# Designing a minibinder for an Hsp90 ATPase activator homologue

The target was a bacterial Activator of Hsp90 ATPase homologue 1/2-like C-terminal domain-containing protein.

Target sequence: MDELKITTEFDVPPEQVYKAWLSSKLHSEMTGVACEISGKVGGKFRAGDGYIEGVTVELEPNRRIVQKWRSKDFPADAPDSTVEILLFPIDDDGCLFQLFHTGLPAGDGDDYLEGWEEHYLEPMREFFGEFEY

Starting minibinder: GGSSRTAAERERAAAKGRYVSFRILAKRFKYFMRDDPELVEKLDVVLESEDDDEIRDEFMAVLEGFRDKHPEDVDDMIRVVRAQD

Every structure and binding outcome here was predicted by computer, and none was measured.

## The aromatics of helix 2, Arg79 and Lys16

The first step changed the binder's Phe32 to Leu, and computed binding went down sharply. This helix 2 ring had rested against the target's Arg63, Phe88 and Pro89. The variant could not be placed reliably on the target, suggesting that this patch needed a broad aromatic face.

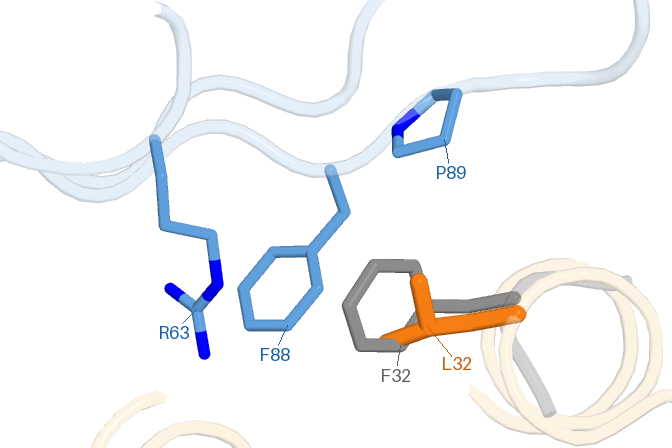
Phe32 to Leu, overlaid on the parent's pose near Arg63, Phe88 and Pro89, with the old side chain gray, the new one orange and target residues blue. Only one of the repeated predictions is pictured each time, with dashes for its possible hydrogen bonds; only those that persist from model to model count as bonds in the text.

Changing Arg79 to Lys, on the binder's helix 5, was computed to be highly unfavorable. Both residues formed a salt bridge with the target's Glu84 and packed against its Phe100, so the contacts offered no clear explanation.

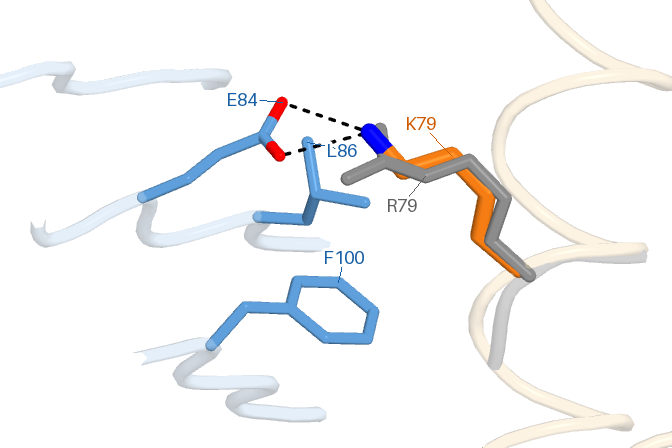
Arg79 to Lys, beside the target's Glu84, Leu86 and Phe100.

With Tyr31 changed to Phe on helix 2, predicted affinity decreased. The ring still lay against the target's Pro89, Ile90 and Asp91, but the hydrogen bond to the Asp91 backbone disappeared, probably because the hydroxyl was gone.

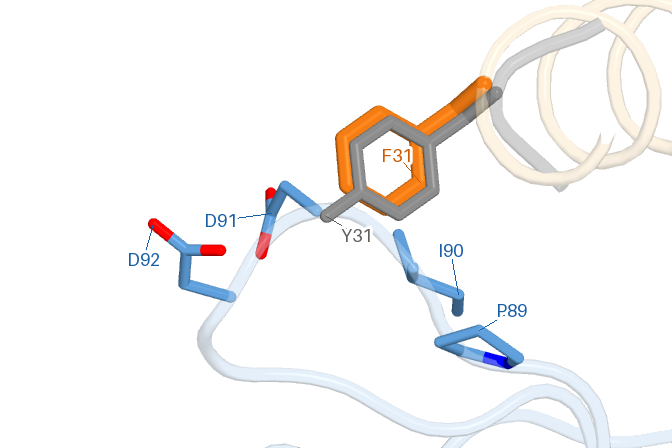
Tyr31 to Phe, beside target residues Pro89 to Asp92.

Lys16 to Pro, in the binder's helix 1, was predicted to be very harmful. Lysine had leaned on the target's Glu117, whereas the variant had no dependable docked position. Proline restricts the backbone and lacks an amide hydrogen, so it may have distorted the end of the helix.

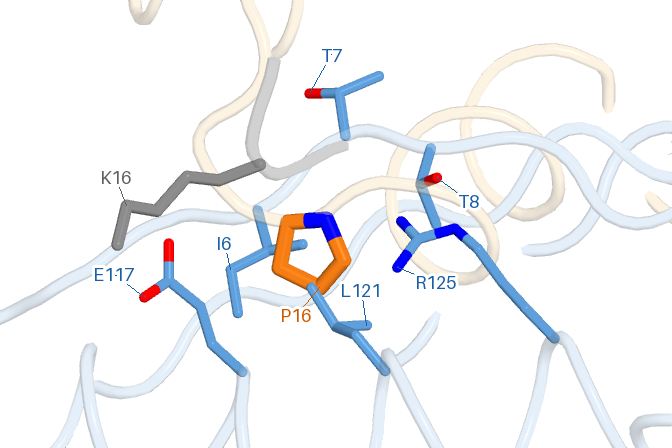
Lys16 to Pro, overlaid on the parent's pose near the target's Thr8, Glu117 and Arg125.

The modelled interface deteriorated when Tyr31 was changed to Leu. Of tyrosine's three target partners, leucine touched only Asp91, and it made no hydrogen bond. Neither replacement could donate such a bond, which may explain why both fell short. The starting design remained the parent sequence.

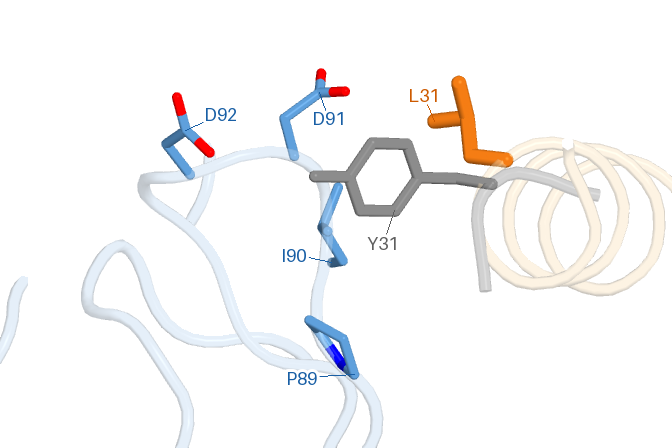
Tyr31 to Leu, beside target residues Pro89 to Asp92.

## The charges of helix 5, and Leu25

Glu72 to Arg, on the binder's helix 5, was computed to be favorable. Glutamate had sat near the target's Glu60, acid against acid. Arginine turned that likely repulsion into a salt bridge, apparently outweighing its own closeness to the target's positive Arg63. The binder's Tyr31 also gained a hydrogen bond to the target's Asp92. This variant became the parent sequence.

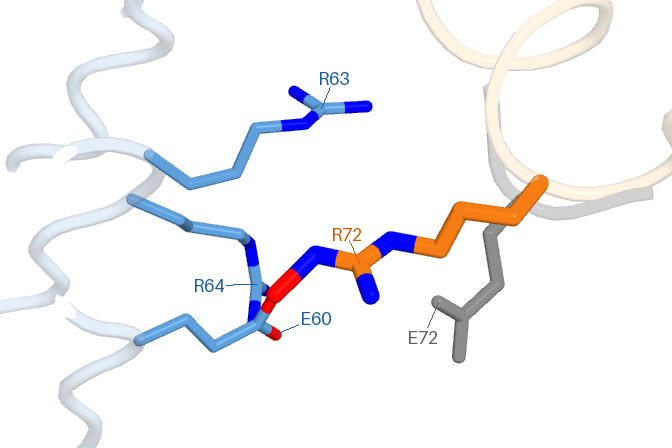
Glu72 to Arg, near the target's Glu60, Arg63 and Arg64.

Taking the new Arg72 to Val sent computed binding down. Short, uncharged valine made no lasting contact with the target, suggesting that the bridge to Glu60 had value beyond the removal of an acid.

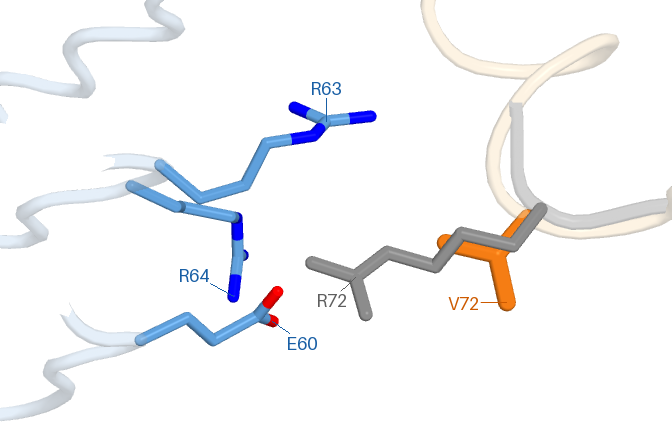
Arg72 to Val, near the target's Glu60, Arg63 and Arg64.

Predicted affinity decreased steeply with Leu25 to Phe, on helix 2. Leucine had packed against the target's Leu96, and the larger ring reached Thr7 as well. Meanwhile, the binder's Tyr19 and Gln84 both lost their hydrogen bonds to Thr7, so the extra bulk probably crowded them away.

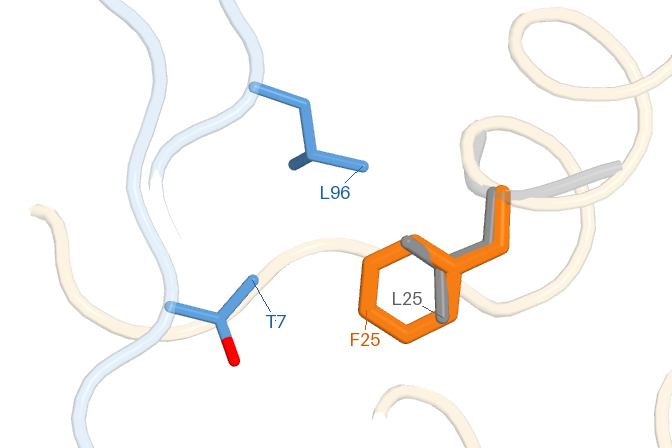
Leu25 to Phe, beside the target's Thr7 and Leu96.

Asp76 to Tyr, on helix 5, was predicted to be harmless but no real gain. Aspartate had formed a salt bridge with the target's Arg63 and touched Leu86. Tyrosine gave up the bridge, hydrogen-bonded to Glu60 and spread across Arg63, Arg64, Leu86 and Phe88, apparently an even trade. The parent sequence kept Asp76.

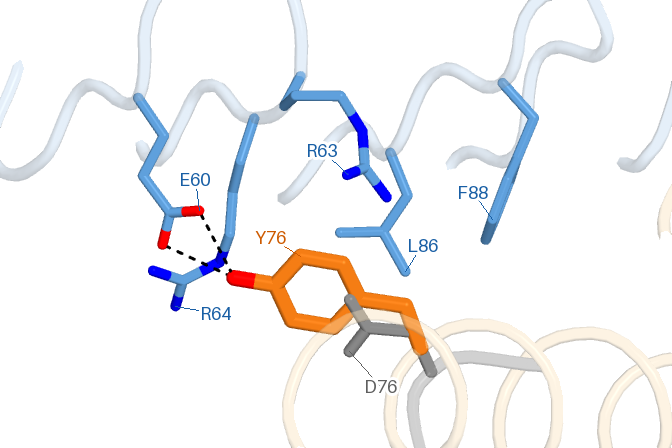
Asp76 to Tyr, among the target's Glu60, Arg63, Arg64, Leu86 and Phe88.

When Arg79 was changed to His, the modelled interface deteriorated badly. Histidine, shorter and mostly neutral, still touched the target's Phe100 but lost the salt bridge to Glu84. Lysine had kept that bridge and also fared poorly, so arginine's reach or flat guanidinium group may have mattered along with its charge.

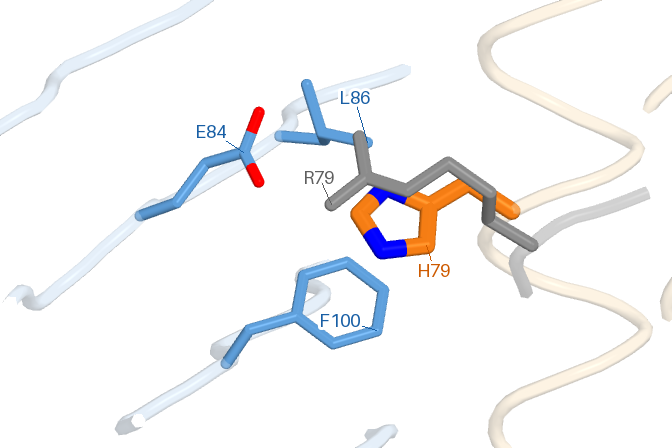
Arg79 to His, beside the target's Glu84, Leu86 and Phe100.

## Positions 82, 84 and 76 on helix 5

Computed binding held about level with Arg82 to Gln. Either binder side chain only grazed the target's Lys5, so little seemed to be at stake. The change was not carried forward.

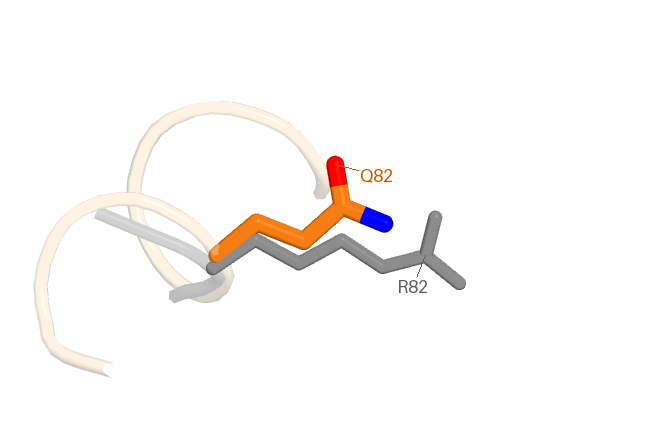
Arg82 to Gln, with no target residue near enough to draw.

Changing the binder's Gln84 to His was computed to be strongly unfavorable. Glutamine had packed against the target's Thr7 and hydrogen-bonded to it, while the stiffer histidine hardly reached it. The binder's Lys16 also lost a backbone hydrogen bond to the target's Arg125, and its Arg18 stopped packing on Leu113 and Glu117, hinting at a wider shift.

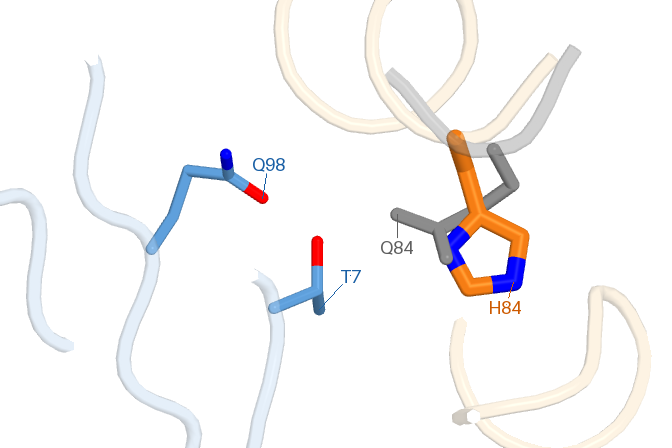
Gln84 to His, near the target's Thr7 and Gln98.

Asp76 to Phe made predicted affinity decrease greatly. The ring covered the target's Arg63, Leu86, Leu87 and Phe88, but no polar bond replaced the salt bridge to Arg63. The binder's Arg72 also lost its bridge to Glu60, and Tyr31 came away from Pro89 and Ile90. Since tyrosine had been tolerated, the missing hydroxyl was a likelier cause than size.

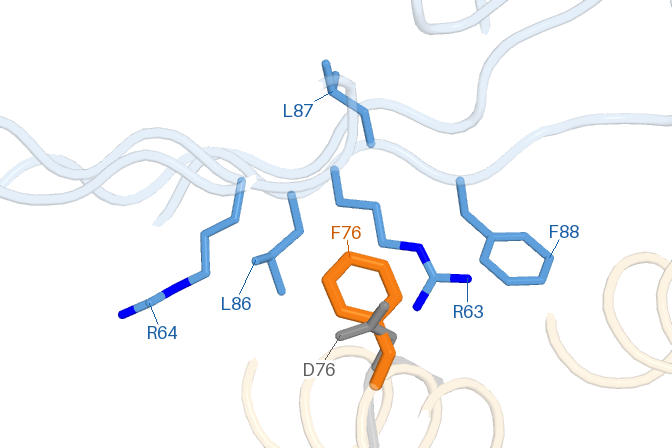
Asp76 to Phe, with the parent overlaid on the new pose, near the target's Arg63, Leu86, Leu87 and Phe88.

## The loop after helix 1, and position 72

The modelled interface improved with Arg18 to Ile, in the binder's loop. Arginine had packed against the target's Ile6, Leu113 and Glu117 and formed a salt bridge with Glu117. Isoleucine packed only on Ile6, with a backbone hydrogen bond to Thr7 like the one in the starting design. The contacts did not readily explain the gain, though a beta-branched residue may favor the extended shape needed to pair with a strand. This variant became the parent sequence.

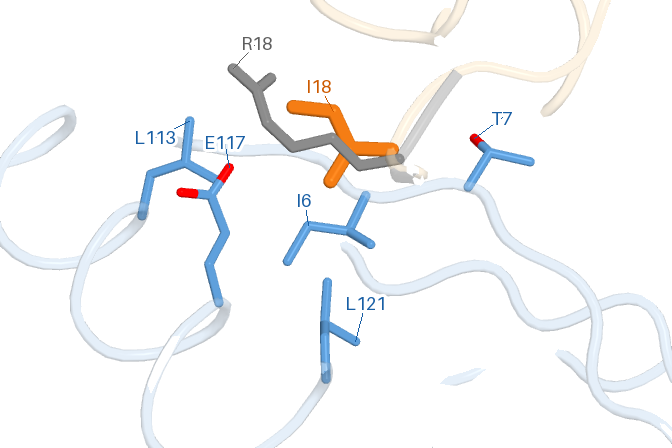
Arg18 to Ile, near the target's Ile6, Thr7, Leu113 and Glu117.

Arg72 to Lys left predicted affinity essentially unchanged. Lysine likewise bridged to the target's Glu60 while sitting near Arg63, so either long, positive side chain seemed to serve. The parent sequence retained arginine.

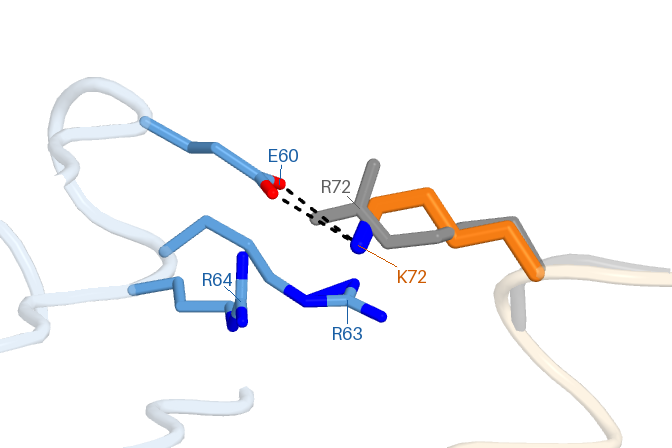
Arg72 to Lys, near the target's Glu60, Arg63 and Arg64.

In the binder's loop, Gly17 to Leu was predicted to be harmful. Glycine's backbone had hydrogen-bonded to the target's Thr8 and Arg125. Leucine kept the first bond but only packed against Arg125, and the binder's Lys16 lost its salt bridge to Glu117. The loop may have needed glycine's small size or flexibility.

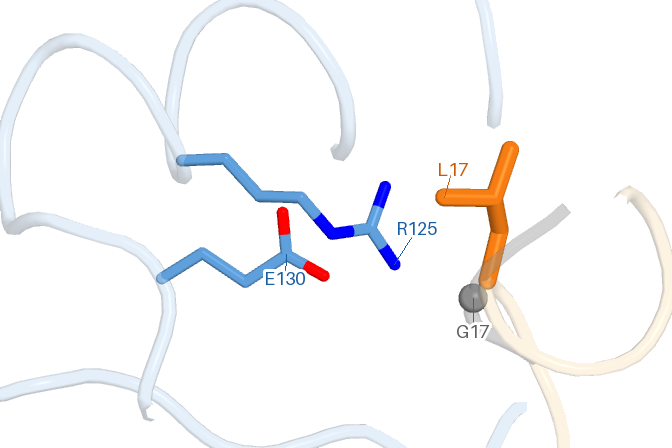
Gly17 to Leu, near the target's Arg125 and Glu130.

## The whole interface

The best design carried two changes, Glu72 to Arg and Arg18 to Ile. Its computed binding was far above that of the starting design, and its interface was modelled with confidence.

Final minibinder: GGSSRTAAERERAAAKGIYVSFRILAKRFKYFMRDDPELVEKLDVVLESEDDDEIRDEFMAVLEGFRDKHPRDVDDMIRVVRAQD

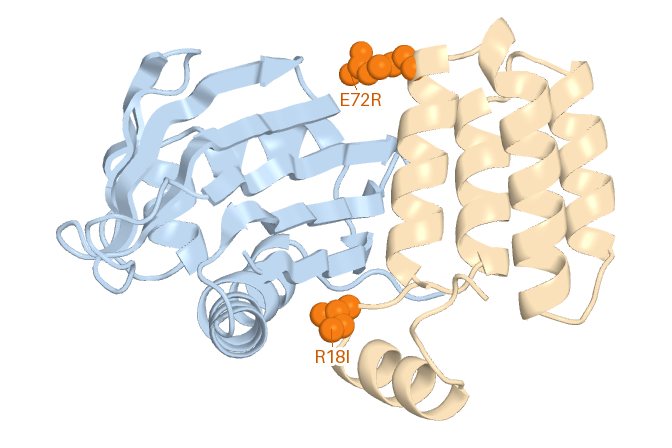
The final complex, with the target pale blue, the binder pale orange and the changed side chains as orange spheres.

Along the target's strand from Ile6 to Thr8, the predictions favor a binder loop that pairs through its backbone, with glycine at 17 and isoleucine at 18. They also favor Lys16 facing the target's Glu117 and Gln84 bonding to its Thr7. Proline at 16, leucine at 17 and histidine at 84 are best avoided.

Against the target's Leu96 and its stretch from Phe88 to Asp91, the predictions favor leucine at binder position 25, tyrosine at 31 and phenylalanine at 32. A bulkier ring at 25, a missing hydroxyl at 31 and a smaller side chain at 32 all lowered computed binding.

On helix 5, they favor matched charges: arginine or lysine at 72 for the target's Glu60, aspartate at 76 for its Arg63, and specifically arginine at 79 for its Glu84. Tyrosine is tolerated at 76, as is glutamine at the peripheral position 82. The predictions disfavor an acid or valine at 72, phenylalanine at 76, and lysine or histidine at 79.